The target is a DNA-packaging protein from Paenibacillus.

Target sequence: MSERLISADKLLKAMKDRVNVLLRDADPGYDVHPVVNALENYIERIESGTFDPTPVQPDIKPGDKVRHKDHPEYGEGKVRTKRNELNEVYVTFYRTQAHFGLDKLEVIHNGD

Starting minibinder sequence: SKEEARFLRRFEAAGGDLEKQAAVIRDFQQYIVDSLESLSARRAARELLHELTLRYQADRARQAQ

This is the structural model for those sequences.
Amino acid sequence: MSERLISADKLLKAMKDRVNVLLRDADPGYDVHPVVNALENYIERIESGTFDPTPVQPDIKPGDKVRHKDHPEYGEGKVRTKRNELNEVYVTFYRTQAHFGLDKLEVIHNGD
Amino acid sequence: SKEEARFLRRFEAAGGDLEKQAAVIRDFQQYIVDSLESLSARRAARELLHELTLRYQADRARQAQ
Repeated sequence: MSERLISADKLLKAMKDRVNVLLRDADPGYDVHPVVNALENYIERIESGTFDPTPVQPDIKPGDKVRHKDHPEYGEGKVRTKRNELNEVYVTFYRTQAHFGLDKLEVIHNGD
Repeated sequence: SKEEARFLRRFEAAGGDLEKQAAVIRDFQQYIVDSLESLSARRAARELLHELTLRYQADRARQAQ
């Protein structure tokens, strides 16, 4: 079963337009606060990234060649282990070897 | 903000006159729509609008008794 994706920009516009309609059209005796507050809470959650897709995890495996995104001086490294529960792999570079998070590494493919 | 303080003062000056209170609330609603763009500014202004709406409801209910 796949997720159905929607445009956050279109949804945000519709919700913001609805808030404005409620504020413009409300009778002074009708307290718009509960409904507008609910809409704006979800607008805030959407804008803050609560519903953004989870980033795709890099497919990094033992034997892969990698470079460190923040330390180009390390040069090309080689992945030695499968990822652990913290999403780290052991990598050997020319002058350093350690566990590195998958988010810190970039796989080197043919043509790099 | 300065504008929100002006709406509050107008509401208080109405002294329980329901038509004047309603006019203030309508003007405040329009101000939020037309003049405030950020979510945080709108939320802050709307908290005051909520308070005024509740006071208007209470005054209206009292005068209907």

All structures and binding effects described here come from computation, and none has been measured.

What happens when the binder's third helix takes Leu39 to Asn and His50 to Glu? The mutant is a poorer predicted binder than the starting design. Asn39 trades packing against the target's Glu40 and Glu44 for a hydrogen bond to its Glu47. Glu50 still touches the target's His33 but loses the hydrogen bond to Asp31, which its negative charge may repel. Either replacement could be responsible.

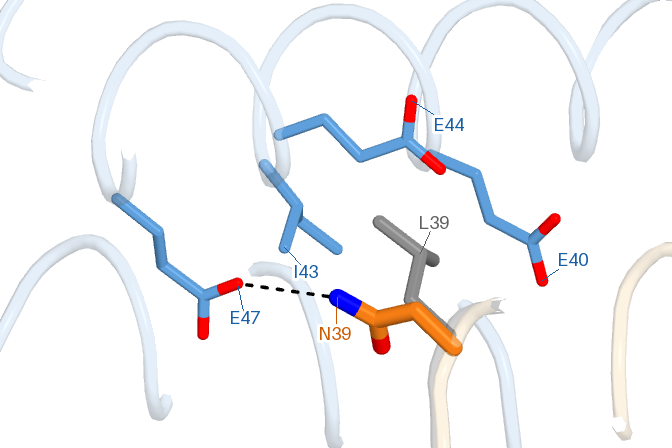
Leu39 to Asn beside target Glu40, Ile43, Glu44 and Glu47, with the old side chain gray, the new one orange and the target's residues blue. In every panel, a dashed line is a polar contact in that particular model; a bond that most other predictions lack is treated as absent in the text.

How does the binder fare with Gln29 to Phe and Leu39 to Lys? It is expected to be a much weaker binder, and no reliable bound structure emerges. Gln29, on the second helix, only grazes the target's Leu23, Ala26 and Asp27. A rigid ring may fit poorly there, but its effect cannot be separated from that of Lys39.

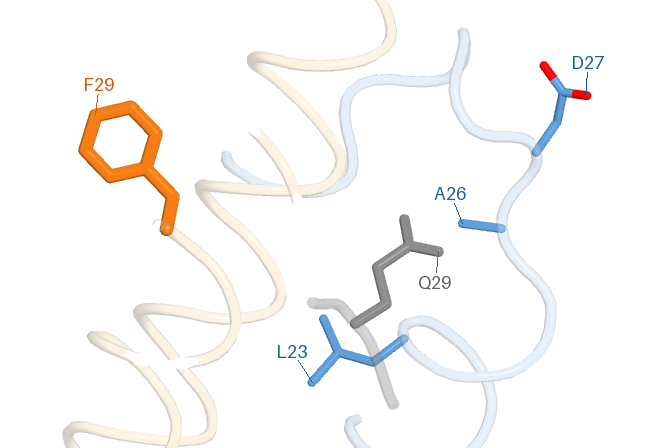
Gln29 to Phe near target Leu23, Ala26 and Asp27, with the mutant overlaid on the earlier design's pose.

What about His50 to Arg together with Thr53 to Ser? Predicted binding is about the same, so the starting sequence remains the working design. Arg50 turns a hydrogen bond with the target's Asp31 into a salt bridge, while the smaller Ser53 gives up threonine's packing on that same aspartate. Gain and loss may cancel.

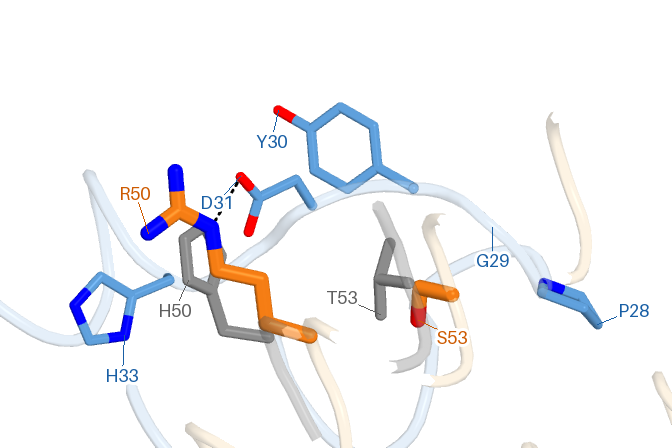
His50 to Arg and Thr53 to Ser, with target Pro28, Gly29, Tyr30, Asp31 and His33.

What does Ala22 to Met do in the binder's second helix? This replacement is expected to hurt. Both side chains rest against the target's Pro28, so the contacts do not explain the loss. Methionine reaches no new partner, and alanine may already fill the available space.

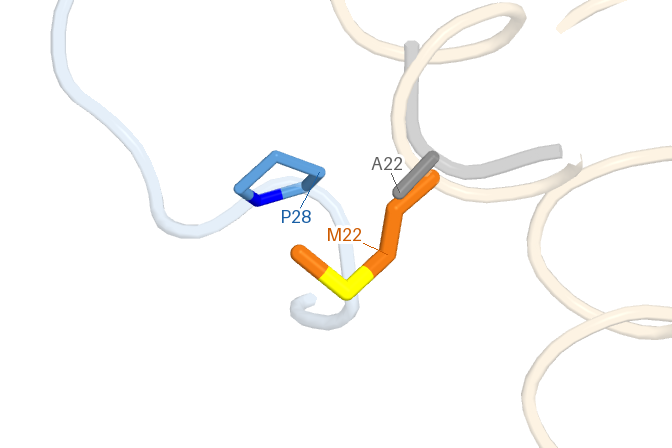
Ala22 to Met next to target Pro28.

And Leu39 to Arg on its own? The mutant is a better predicted binder and becomes the working design. Arg39 keeps leucine's packing on the target's Glu44 and forms salt bridges with Glu40 and Glu47. A long, positive side chain plausibly suits this acidic stretch of helix, despite coming close to the target's Lys16. Meanwhile, the binder's Arg46 exchanges its bonds to target His33 and Glu40 for a hydrogen bond to Asn37.

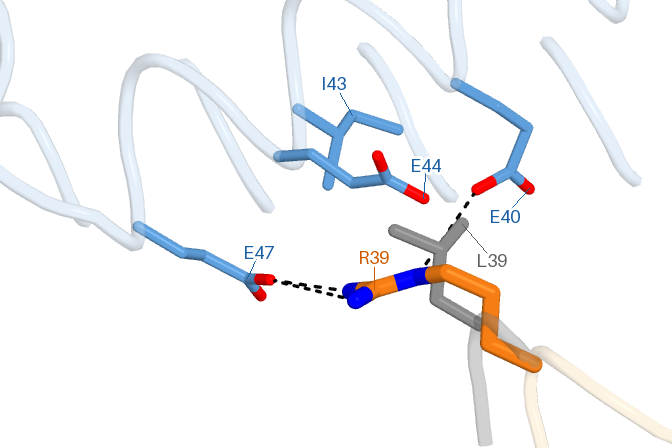
Leu39 to Arg among target Glu40, Ile43, Glu44 and Glu47.

How do Ala22 to Ile and Gln29 to Ile work out? Together they are expected to hurt badly, and the binder has no dependable placement. Both positions face the target's loop around Pro28. Branched side chains might crowd it, in keeping with the methionine result at position 22, though neither isoleucine is tested alone.

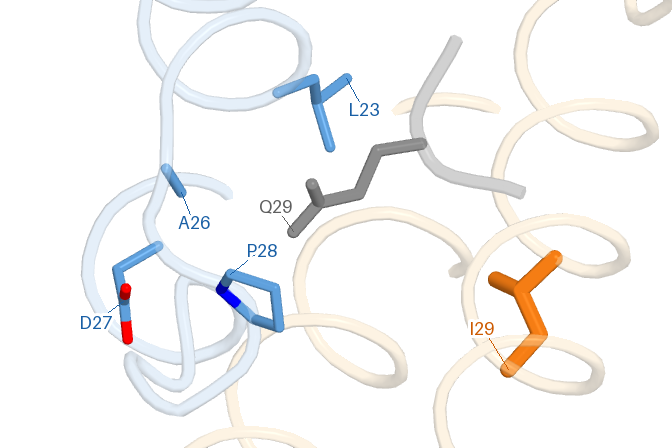
Gln29 to Ile, superimposed on the earlier design's pose, with target Leu23, Ala26, Asp27 and Pro28.

What follows from Arg42 to Gln in the third helix? The mutant is about level with the working design by the score and is not kept. Arg42 donates a hydrogen bond to the target's Asn20, whereas the shorter glutamine finds no lasting partner. The bond from binder Arg46 to target Asn37 also goes, so neither seems essential here.

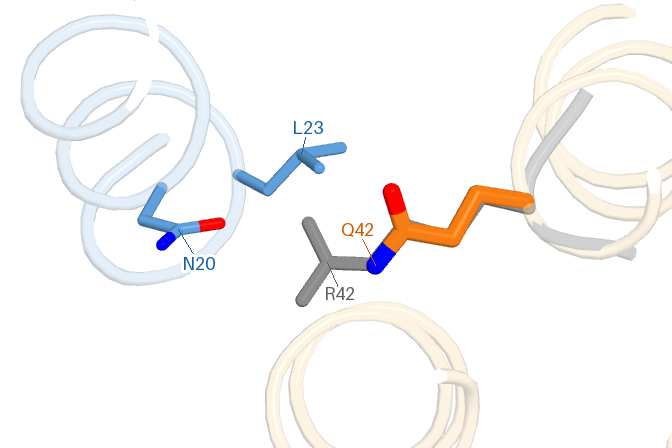
Arg42 to Gln near target Asn20 and Leu23.

What comes of Gln29 to Arg with Gln30 to Asp? The mutant is expected to be a stronger binder, and both replacements enter the working design. The two glutamines only skim the target. Arg29 lies against its Leu23 and Ala26 and forms hydrogen bonds with the backbone of Ala26, Asp27 and Tyr30, while Asp30 makes a salt bridge with its Arg24. Arginine's several donors are well suited to a loop's exposed carbonyls, but the credit belongs to the pair.

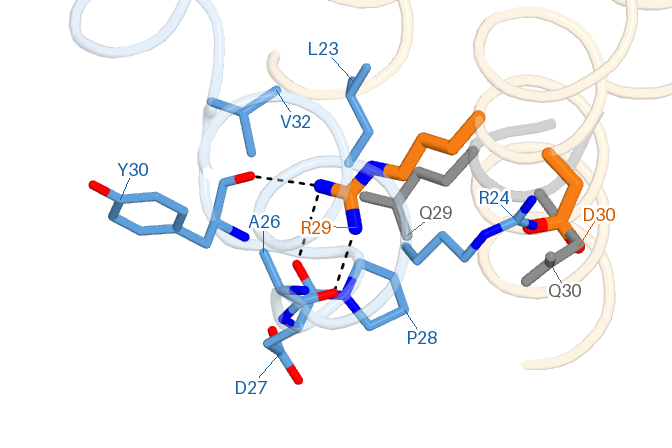
Gln29 to Arg and Gln30 to Asp, with target Leu23, Arg24, Ala26, Asp27, Pro28, Tyr30 and Val32.

Where does Ile25 to Lys leave the binder? It is inferior by the score. Isoleucine lies against the target's Pro28, while lysine makes a hydrogen bond to that residue's backbone instead. Binder Arg26 also loses its hold on the proline, and Arg29 shifts its contacts. Covering the ring with a nonpolar side chain appears to be worth more than the new bond.

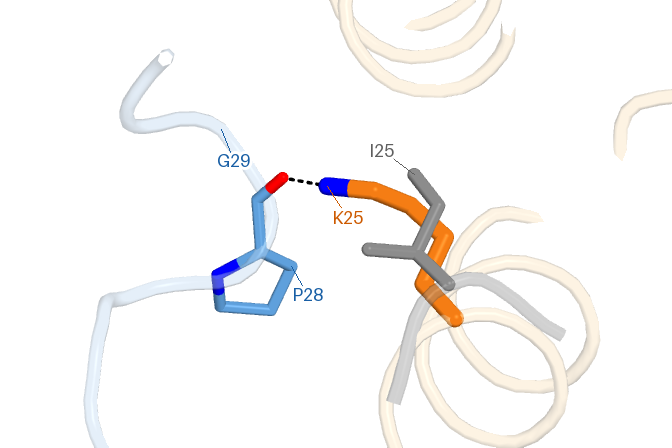
Ile25 to Lys beside target Pro28 and Gly29.

How about Arg43 to Leu and Tyr56 to Trp, both in the third helix? Little changes in predicted binding, and neither is adopted. Leu43 gives up a hydrogen bond to the target's Asn41 and a salt bridge with its Glu44. Trp56 stays on the target's Gly29 but leaves Pro28, and binder Arg60 loses a salt bridge with target Asp27. The contacts do not explain why these losses cost so little.

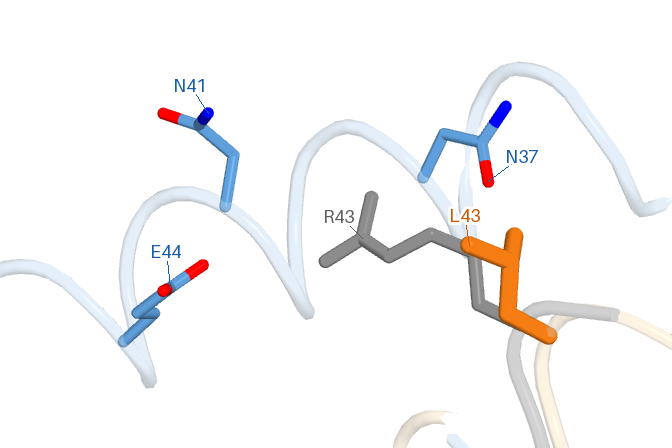
Arg43 to Leu with target Asn37, Asn41 and Glu44.

What if Arg43 to Leu is paired with Arg39 to Thr? This mutant is a comparable predicted binder, and the working design stands. Both new side chains hardly reach the target, so the salt bridges to its Glu44 and Glu47 disappear. Binder Arg46 regains one with target Glu40, which may partly compensate.

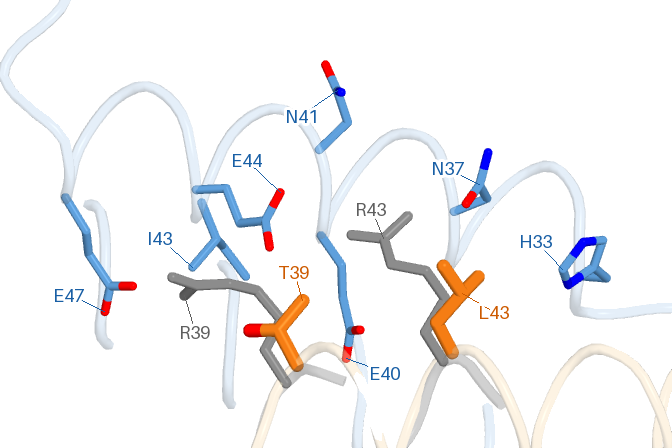
Arg39 to Thr and Arg43 to Leu, with target His33, Asn37, Glu40, Asn41, Ile43, Glu44 and Glu47.

What is the effect of Ile25 to Val with Arg29 to Glu? The mutant is a far poorer predicted binder, with no trustworthy model of the complex. Glutamate cannot donate arginine's hydrogen bonds to the target's loop, and it brings negative charge near that loop's Asp27. This is a likely cause, although the smaller valine may also cover the target's Pro28 less well.

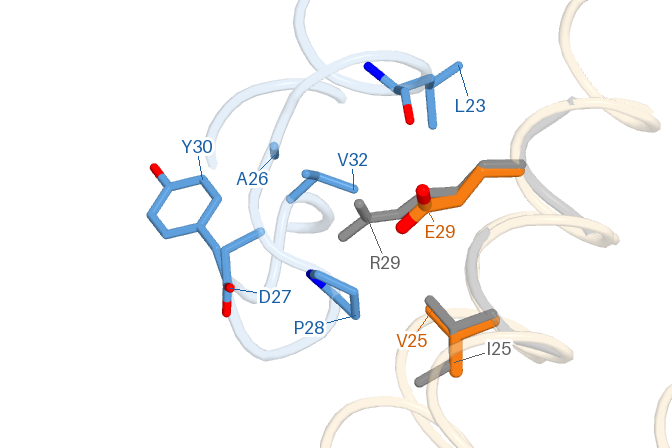
Arg29 to Glu and Ile25 to Val, overlaid on the earlier design's pose, with target Leu23, Ala26, Asp27, Pro28, Tyr30 and Val32.

What does Tyr56 to Arg do alone? It is expected to hurt severely, leaving the binding position uncertain. The tyrosine ring lies over the target's Pro28 and Gly29. Since tryptophan is tolerated in an earlier mutant, this spot seems to need an aromatic face, which a flexible, charged side chain cannot supply.

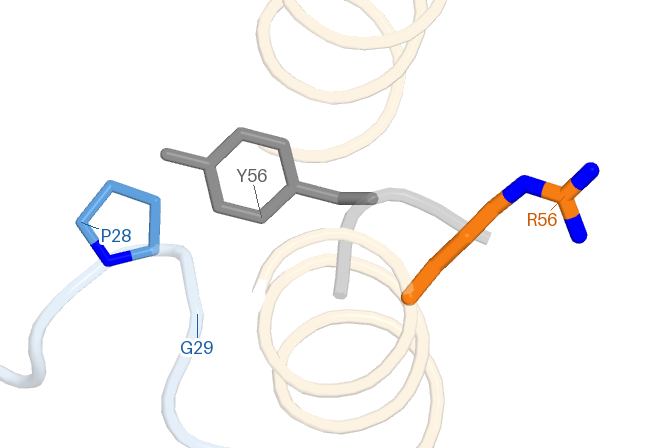
Tyr56 to Arg, placed on the earlier design's pose, with target Pro28 and Gly29.

How does the binder respond to Arg39 to Asn and Gln57 to Glu? It is expected to be a weaker binder. Asn39 loses the salt bridge with the target's Glu47. Glu57 loses a hydrogen bond to the backbone of target Gly29 and sits near the like-charged Asp27. Because a mutant with threonine at position 39 holds level, suspicion falls more on the glutamate, without proof.

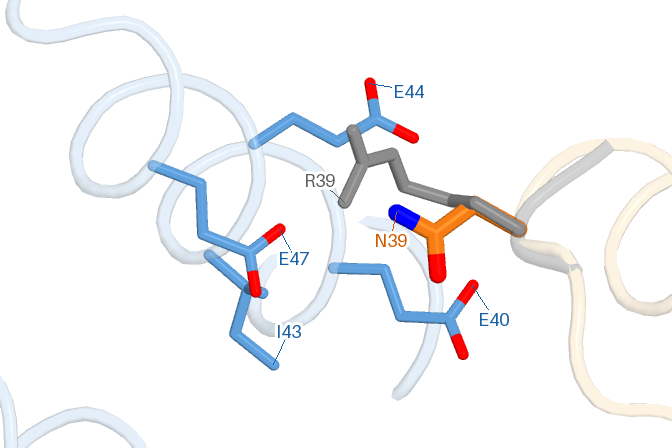
Arg39 to Asn facing target Glu40, Ile43, Glu44 and Glu47.

What results from Phe28 to Leu and Arg46 to Thr? The mutant is superior by the score, and both replacements are carried forward. Binder position 28 has no steady contact with the target either way, and Thr46 largely gives up arginine's contacts with target Val36 and Asn37. The gains appear elsewhere: binder Ile32 meets target Leu23, Arg42 forms a salt bridge with target Glu40, and binder Glu47 makes a hydrogen bond to target His33. Smaller side chains may let the helices settle differently, but neither replacement is isolated.

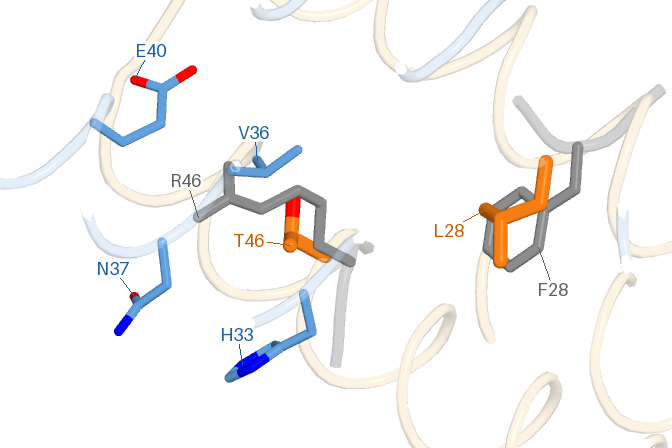
Arg46 to Thr and Phe28 to Leu, with target His33, Val36, Asn37 and Glu40.

What about Ser35 to Asn with Arg39 to Leu? The pair is expected to make little difference and is not retained. Binder residue 35 makes no persistent contact in either form. Leu39 lacks the salt bridge to the target's Glu47 but nestles against its Glu40, Ile43 and Glu44. Arginine's earlier advantage may depend on the surrounding residues, which have since changed.

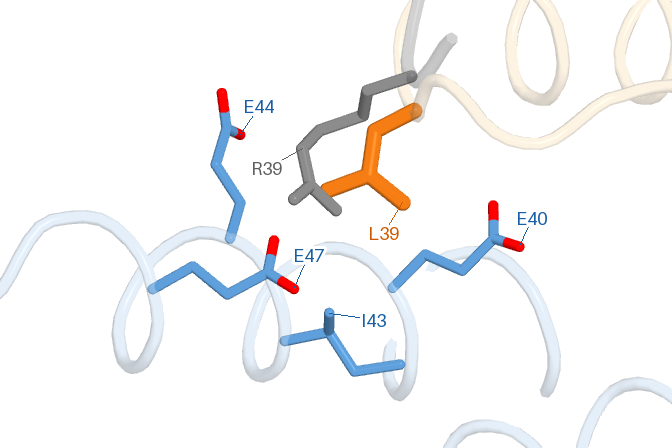
Arg39 to Leu beside target Glu40, Ile43, Glu44 and Glu47.

How do Arg42 to Glu and Thr53 to Trp turn out? The mutant is far inferior by the score, and no credible complex is found. Arg42 by now engages the target's Asn20 and Glu40, so reversing its charge could turn attraction into repulsion. Tryptophan may also be too bulky where threonine meets the target's Asp31. Either could account for the drop.

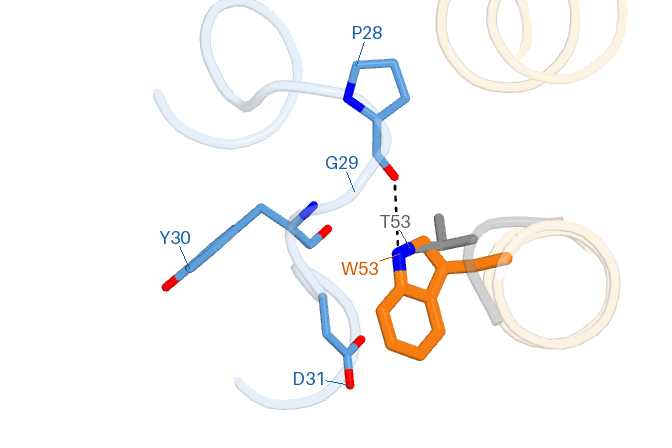
Thr53 to Trp with target Pro28, Gly29, Tyr30 and Asp31.

What happens with Arg6 to Lys in the binder's first helix? Predicted binding is essentially unchanged, and the working design keeps arginine. Neither side chain has steady contact with the target, and the positive charge is preserved.

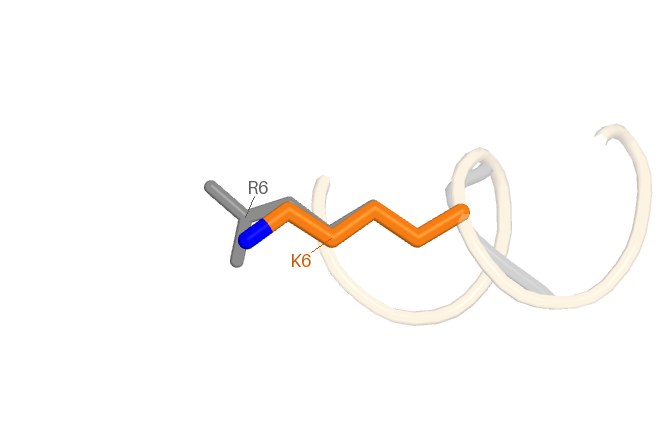
Arg6 to Lys, with no target residue near enough to be drawn.

The best design overall carries Phe28 to Leu, Gln29 to Arg, Gln30 to Asp, Leu39 to Arg and Arg46 to Thr. It is a far better predicted binder than the starting design, with a confidently modelled interface.

Final sequence: SKEEARFLRRFEAAGGDLEKQAAVIRDLRDYIVDSLESRSARRAATELLHELTLRYQADRARQAQ

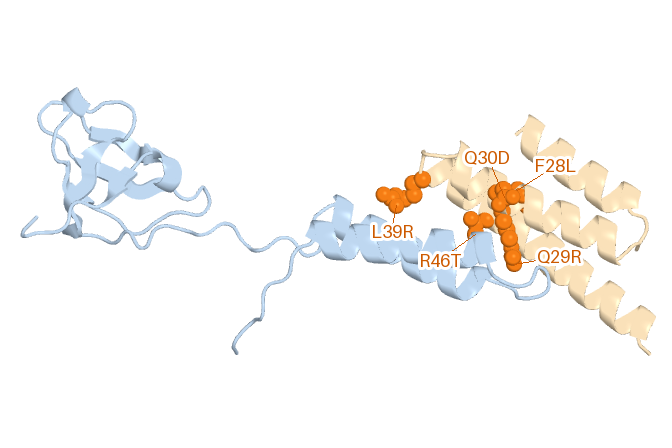
The whole final complex, with the target pale blue, the binder pale orange and the side chains that differ from the start as orange spheres.

So what does this target want from a binder? The predictions favor a close fit around its loop from Ala26 to Asp31. On the binder, that means a small residue at 22, nonpolar isoleucine at 25 and an aromatic ring at 56, all surrounding the target's Pro28. They also favor arginine at 29 to bond with the loop's backbone, together with aspartate at 30, which joins binder Asp34 in pairing with target Arg24. Hydrogen-bond donors at binder positions 50 and 57 meet target Asp31 and Gly29, while binder Ile32 and Val33 cover target Leu23.

Along the target's acidic helix, the predictions are more forgiving. Binder arginines at 39, 42 and 43 complement target Glu47, Glu40 and Glu44, yet each can give way to a neutral residue in some mutant at little predicted cost. A small residue at 46 is favored in combination with leucine at 28. The things to avoid are extra bulk at 22 and positive charge at 25 or 56. Mutants with paired replacements also warn, less conclusively, against glutamate at 29, 42, 50 or 57, bulky nonpolar residues at 29, and tryptophan at 53.